The target is a YcfA family protein from Methanomicrobiales.

Target sequence: MSLKKRDFSKAATSKGYIEVRAGNHVFYRFTDSEGKICDRVHTRMSHGSAKDLSNDLLAKMYKQMKFDKKTDLEEYIKCTFTEEKYRNHLRNKGYEV

Starting binder sequence: YNPKEEEEAEIRFLNRLITRAWRAFNDSGLSKGLSTRQMSREWQIFPDRNYKPEYLRWKRARQ

Modelled complex:
Amino acid sequence: MSLKKRDFSKAATSKGYIEVRAGNHVFYRFTDSEGKICDRVHTRMSHGSAKDLSNDLLAKMYKQMKFDKKTDLEEYIKCTFTEEKYRNHLRNKGYEV
Amino acid sequence: YNPKEEEEAEIRFLNRLITRAWRAFNDSGLSKGLSTRQMSREWQIFPDRNYKPEYLRWKRARQ
């Protein structure tokens, strides 16, 4: 069972990210509790025809999103890793979100 | 020329425009009282108007 780019989009935009399509990219910018962009936490993916998140892309994304491991990102996409859990995770790493 | 450096410059420029558009969106009052999902939908309409002409000018100037 593969993860879809659409599933990531739904999860991210419900759990603290804004989504911006610009050029050939889809940018995901994280917001802190005051609604300000958190410059240090972001990711992006291509606007290509592939519907699935490749293993290479997932590996880049989970590091940019400051997860410790790929399975954390997979849980985030599948909604078992909640927005508040994610913000607490980032706060434990020293990010002011 | 360096194509890696050009792509990184483009990403930085777009991120600056996104940050500015997001601030304008919040200052406009359109984001007041919205859930995260509602805010994301309203944002999708808002940023296309604020940054696309500027991005196209930036891109053309770098030919």

All structures and binding changes described here are computed predictions, not laboratory measurements.

## Variant 1: positions 22, 26 and 39

The binder takes three substitutions: Trp22 to Leu and Asn26 to His in helix 1, and Met39 to Ala in helix 2. Trp22 lies against the target's Ile18, Thr31 and Ile37 and hydrogen-bonds to its Gly35 backbone. Asn26 only grazes that glycine, and Met39 has no consistent partner.

Owing to these substitutions, the complex is predicted to strengthen greatly, and this variant becomes the working design. Leu22 sits against target Ile18, Arg29 and Ile37, while His26 hydrogen-bonds to the target's Glu34 backbone and rests on its Gly35 and Lys36. Ala39 stays off the interface. Elsewhere, binder Arg23 gains a salt bridge to target Asp39, binder Phe25 meets target Ile18, and binder Arg37 hydrogen-bonds to target Ser14. A smaller residue at 22 may let the helix settle while histidine reaches the loop, but no single substitution can take the credit.

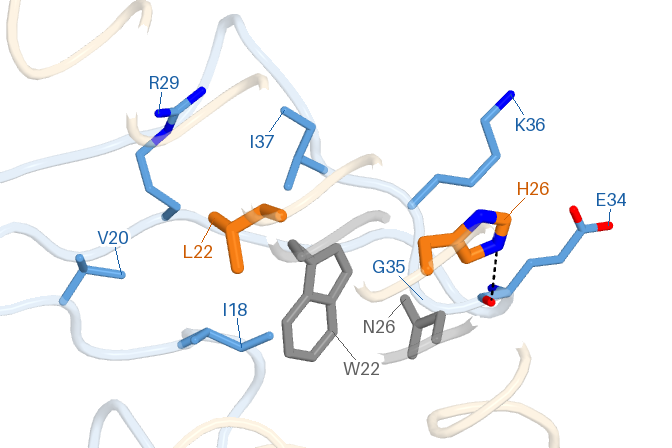
Trp22 to Leu and Asn26 to His, with old side chains in gray, new ones in orange, and target residues including Ile18, Arg29, Glu34 and Ile37 in blue. Only one of the repeated predictions is pictured each time, with dashes for its possible hydrogen bonds; the discussion ignores those that don't recur across predictions.

## Variant 2: position 22

Binder Leu22 to Phe puts an aromatic ring where leucine touches target Ile18, Arg29 and Ile37. Set against the working design, this variant is predicted to bind more weakly, so leucine stays.

Phe22 keeps both target isoleucines but trades Arg29 for Thr31 and Lys36. Tryptophan also reached target Thr31 and missed Arg29, which suggests that rigid rings fit this site less well than leucine does.

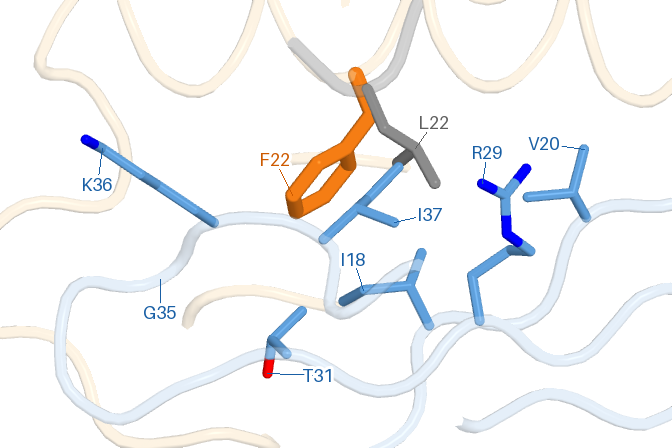
Leu22 to Phe, near target Ile18, Arg29, Thr31, Lys36 and Ile37.

## Variant 3: positions 37 and 51

Helix 2 of the binder receives Arg37 to Tyr and Tyr51 to Phe. Arg37 hydrogen-bonds to target Ser14, while Tyr51 bonds to the target's Arg21 backbone and touches its Ala22. Predicted target engagement is comparable to that of the working design, and neither substitution is kept.

Tyr37 rests on target Thr13, with a hydrogen bond between their backbones. Phe51 still touches target Ala22 but, lacking a hydroxyl, loses its hydrogen bond. Either the original bonds matter little, or the gains and losses cancel.

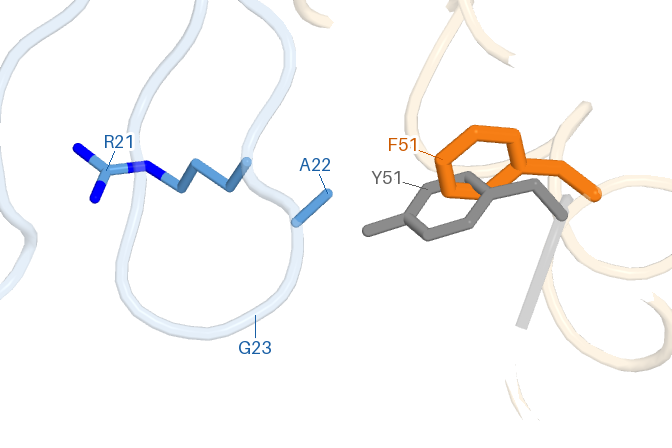
Tyr51 to Phe, beside target Arg21, Ala22 and Gly23.

## Variant 4: position 22

Binder Leu22 to Met places an unbranched side chain at the contact with target Ile18, Arg29 and Ile37. With this substitution, the complex is expected to hold as before, and leucine remains.

Methionine touches the same three residues. Taken with the phenylalanine result, this points to a preference for medium-sized, non-aromatic hydrophobic side chains.

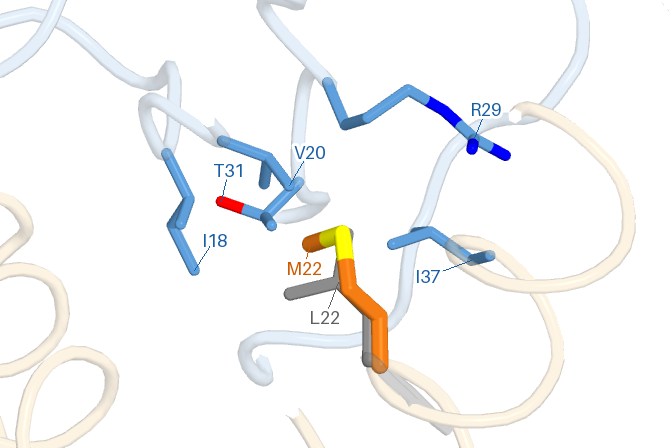
Leu22 to Met, with target Ile18, Arg29 and Ile37.

## Variant 5: positions 14 and 36

This variant combines Leu14 to Met in helix 1 with Thr36 to His in helix 2. Binder Leu14 covers target Ala22 and Phe27. Binder Thr36 nestles against target Thr13, Ser14 and Gly16 and hydrogen-bonds to target Glu83. Compared with the working design, the variant is predicted to bind far more weakly, and it is dropped.

Met14 retains only target Phe27. His36 hydrogen-bonds to the target's Gly16 backbone and Thr31 but gives up threonine's other three partners. Both replacements may fit less snugly, though their effects cannot be separated. New hydrogen bonds alone do not ensure a better interface.

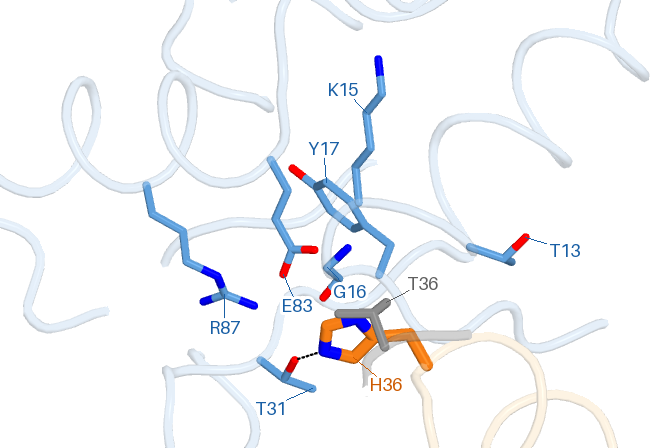
Thr36 to His, among target Thr13, Gly16, Thr31 and Glu83.

## Variant 6: position 18

Binder Ile18 to Trp enlarges a helix 1 residue that lies across the target's strand residues Val20, Phe27 and Arg29. The modelled effect is reduced target engagement, so the working design keeps isoleucine.

Trp18 holds target Val20 and Phe27 but loses Arg29, and contacts shift around binder Thr36 on the other helix. The indole is probably too bulky to fit without moving the binder.

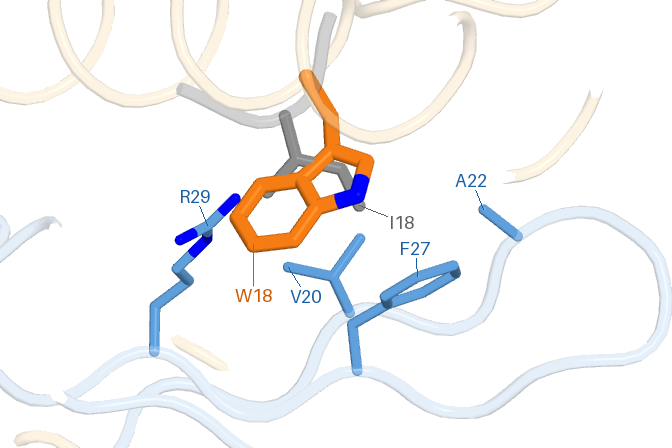
Binder Ile18 to Trp, with target Val20, Ala22, Phe27 and Arg29.

## Variant 7: positions 25 and 55

Phe25 to Ile and Tyr55 to Met remove a ring from each binder helix. Phe25 touches target Ile18, and Tyr55 touches target Gly23 in a loop. Owing to the pair, the modelled complex weakens, and neither is carried forward.

Neither new residue keeps a steady hold on the target, and binder Thr36 and Arg37 lose their hydrogen bonds to target Glu83 and Ser14. The smaller side chains may fail to reach, but which one matters more is unresolved.

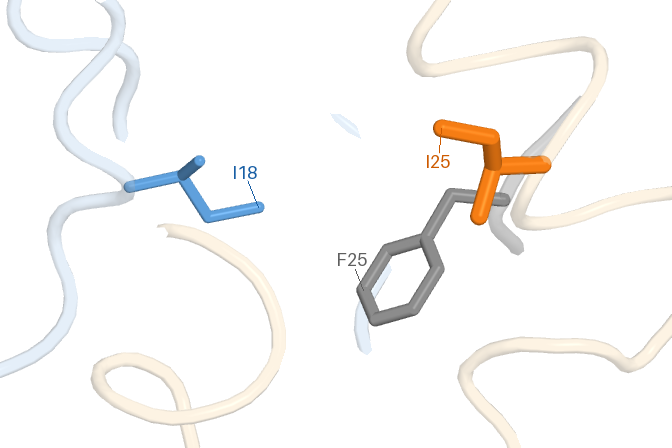
Phe25 to Ile, with target Ile18.

## Variant 8: positions 15 and 26

Helix 1 receives Asn15 to Gln and His26 to Arg. Binder Asn15 touches target Phe27, while His26 engages the target loop at Glu34, Gly35 and Lys36. Against the working design, predicted binding is weaker, and the variant is set aside.

Gln15 still touches target Phe27. Arg26 hydrogen-bonds to the backbones of target Glu34 and Gly35 but no longer rests on Lys36. A compact ring may suit this loop better than a long, flexible chain, although this variant alone cannot assign the loss.

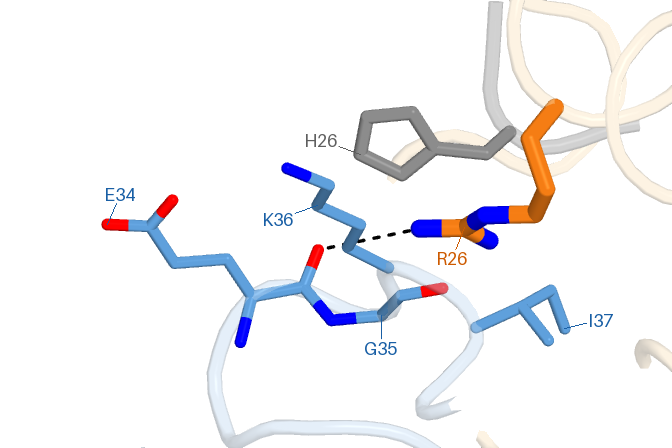
His26 to Arg, beside target Glu34, Gly35, Lys36 and Ile37.

## Variant 9: position 15

Binder Asn15 to Gln now comes alone, at the same contact with target Phe27. Its predicted effect on target engagement is negligible, and asparagine stays.

Gln15 keeps that contact and adds a hydrogen bond to target Arg29 without evident benefit. Since glutamine is tolerated by itself, His26 to Arg is the likely cause of the previous loss.

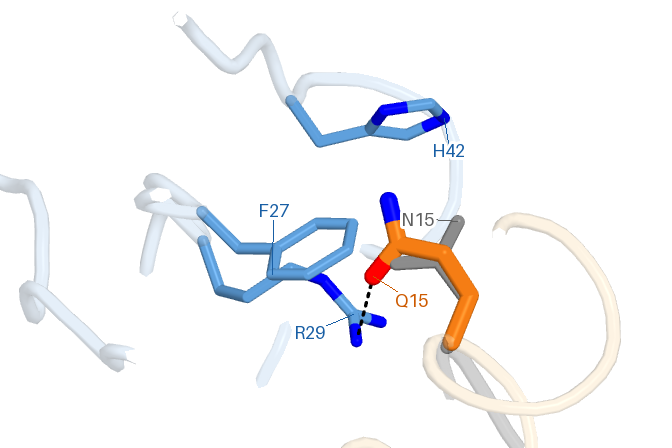
Asn15 to Gln, with target Phe27, Arg29 and His42.

## Variant 10: position 7

Binder Glu7 to Gln removes a negative charge early in helix 1, where the side chain just brushes target His25. After this substitution, the computed complex is about as strong as before, and the working design is unchanged.

Gln7 makes the same glancing contact, so charge seems unimportant at this edge of the interface.

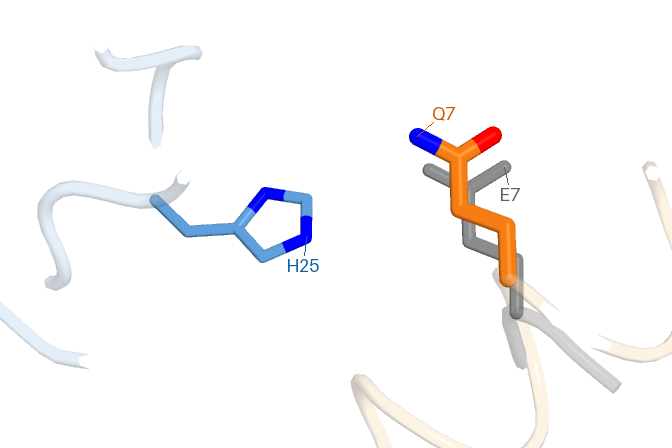
Glu7 to Gln, near target His25.

## Variant 11: position 43

Binder Trp43 to Phe shrinks a helix 2 aromatic that covers target Ile18 and Val20. Relative to the working design, the variant is predicted to bind more tightly, and it takes over that role.

Phe43 touches only target Val20, but binder Thr36 and Arg37 gain hydrogen bonds to the target's Thr13 backbone. The smaller ring may let helix 2 seat better. However, the same bonds appear with Glu7 to Gln to no advantage, so the contacts do not fully explain the gain. Binder Phe25 also leaves target Ile18, suggesting that this contact is dispensable.

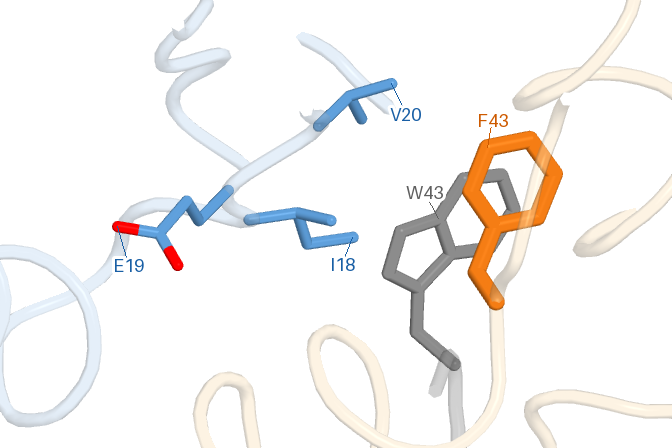
Trp43 to Phe, with target Ile18, Glu19 and Val20.

## Variant 12: positions 40 and 47

Ser40 to Asn and Pro47 to Phe both fall in binder helix 2. Ser40 touches target Glu19 and hydrogen-bonds to its backbone, whereas Pro47 has no lasting target contact. Their joint effect is improved predicted engagement, and both enter the working design.

Asn40 keeps the backbone bond and lies against target Thr13 and Ile18. Phe47 reaches target Val20 and Ala22, while binder Phe43 picks up target Ile18. Added hydrophobic coverage, a longer polar side chain and removal of a helix-straining proline could each contribute.

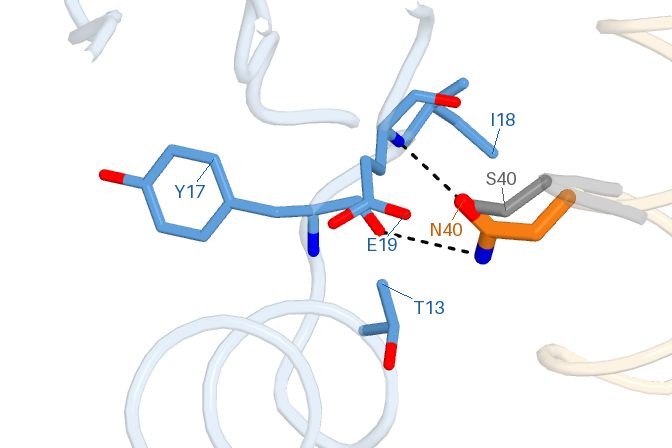
Ser40 to Asn, with target Thr13, Tyr17, Ile18 and Glu19.

## Variant 13: position 45

Binder Ile45 to Ala trims a helix 2 residue with no regular partner on the target. With the shorter side chain, the complex is predicted to hold as before, and isoleucine is retained.

Ala45 also stays clear of the target, consistent with a position outside the binding face.

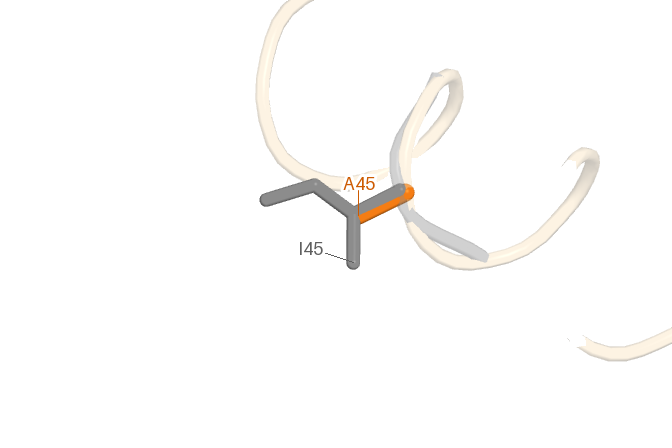
Ile45 to Ala, with no target residue near enough to show.

## Variant 14: position 18

Binder Ile18 to Val removes one carbon from the side chain contacting target Val20, Phe27 and Arg29. The variant and the working design are expected to bind about equally, so isoleucine stays.

Valine preserves all three partners, including the arginine that tryptophan lost. The site apparently accepts a little trimming more readily than a large increase in bulk.

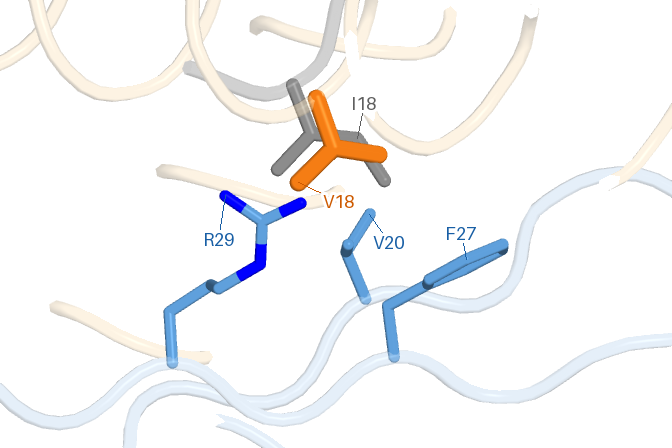
Binder Ile18 to Val, with target Val20, Phe27 and Arg29.

## Variant 15: position 11

Binder Ile11 to Tyr changes a helix 1 residue that rests against target His25 and Arg44. Computed target engagement falls below that of the working design, and the substitution is dropped.

Tyr11 keeps target Arg44 but moves from His25 to Phe27, which in turn loses its contact with binder Asn15. The larger ring may be displacing a neighbor from a surface that is already covered.

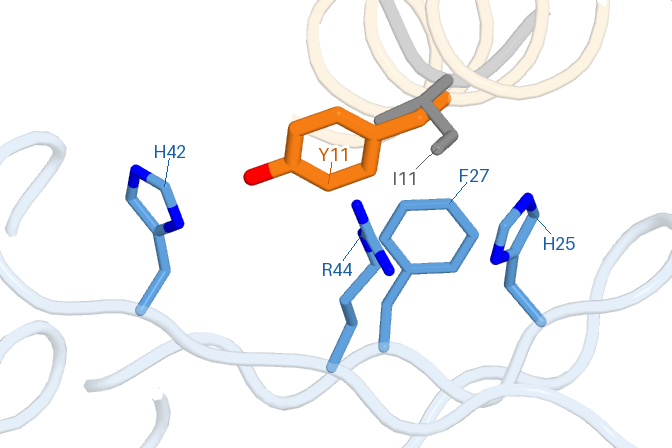
Ile11 to Tyr, among target His25, Phe27, His42 and Arg44.

## Variant 16: position 48

Binder Asp48 to Met replaces an acidic helix 2 residue that only skims target Arg21. Owing to this substitution, the complex is predicted to strengthen, and Met48 joins the working design.

Methionine itself makes no stable target contact. Binder Thr36 gains contact with target Thr13, Ser14 and Gly16, while binder Gln44 lets go of target Val20 and Arg21. Methionine favors helices more than aspartate does, so the benefit may be indirect, but the contacts leave the cause open.

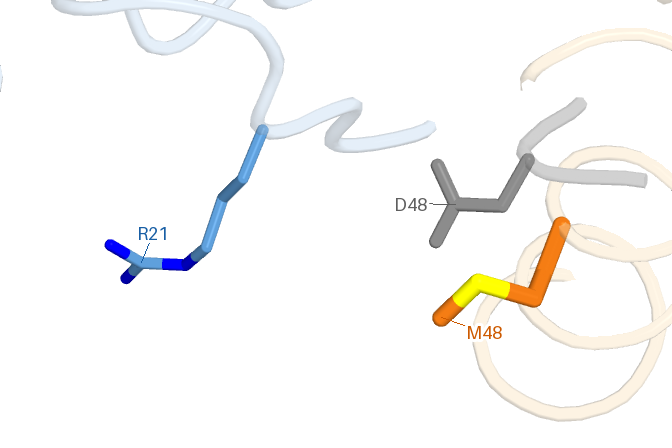
Asp48 to Met, with target Arg21.

## The resulting design

The best design overall carries Trp22 to Leu, Asn26 to His, Met39 to Ala, Ser40 to Asn, Trp43 to Phe, Pro47 to Phe and Asp48 to Met. It is predicted to bind far better than the start, with a confidently modelled interface.

Final binder sequence: YNPKEEEEAEIRFLNRLITRALRAFHDSGLSKGLSTRQANREFQIFFMRNYKPEYLRWKRARQ

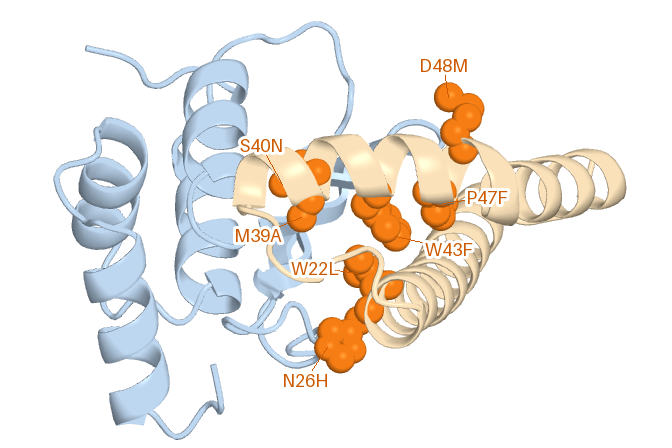
The whole final complex, with the target in pale blue, the binder in pale orange and side chains that differ from the start as orange spheres.

## What this target wants from a binder

The predictions favor hydrophobic coverage of the target's strands, around its Ile18, Val20, Ala22, Phe27 and Arg29. On binder helix 1, they favor modest aliphatic side chains: Ile at 11, Leu at 14, Ile or Val at 18, and Leu or Met at 22. On helix 2, they prefer Phe to Trp at 43, with another Phe at 47, though that one is tested only alongside Asn40.

Around this core, the favored design uses polar side chains. Binder His26, Thr36 and Asn40 hydrogen-bond to the target's backbone, binder Asn15 and Thr19 bond to target Arg29, and binder Arg23 pairs with target Asp39. Met is favored over Asp at binder position 48 despite lacking a steady contact, while positions 7 and 45 tolerate the changes tried.

The predictions argue against bulky aromatics at binder positions 11, 18 and 22, and probably against Arg at 26. They also disfavor Phe25 to Ile combined with Tyr55 to Met and, most strongly, Leu14 to Met combined with Thr36 to His.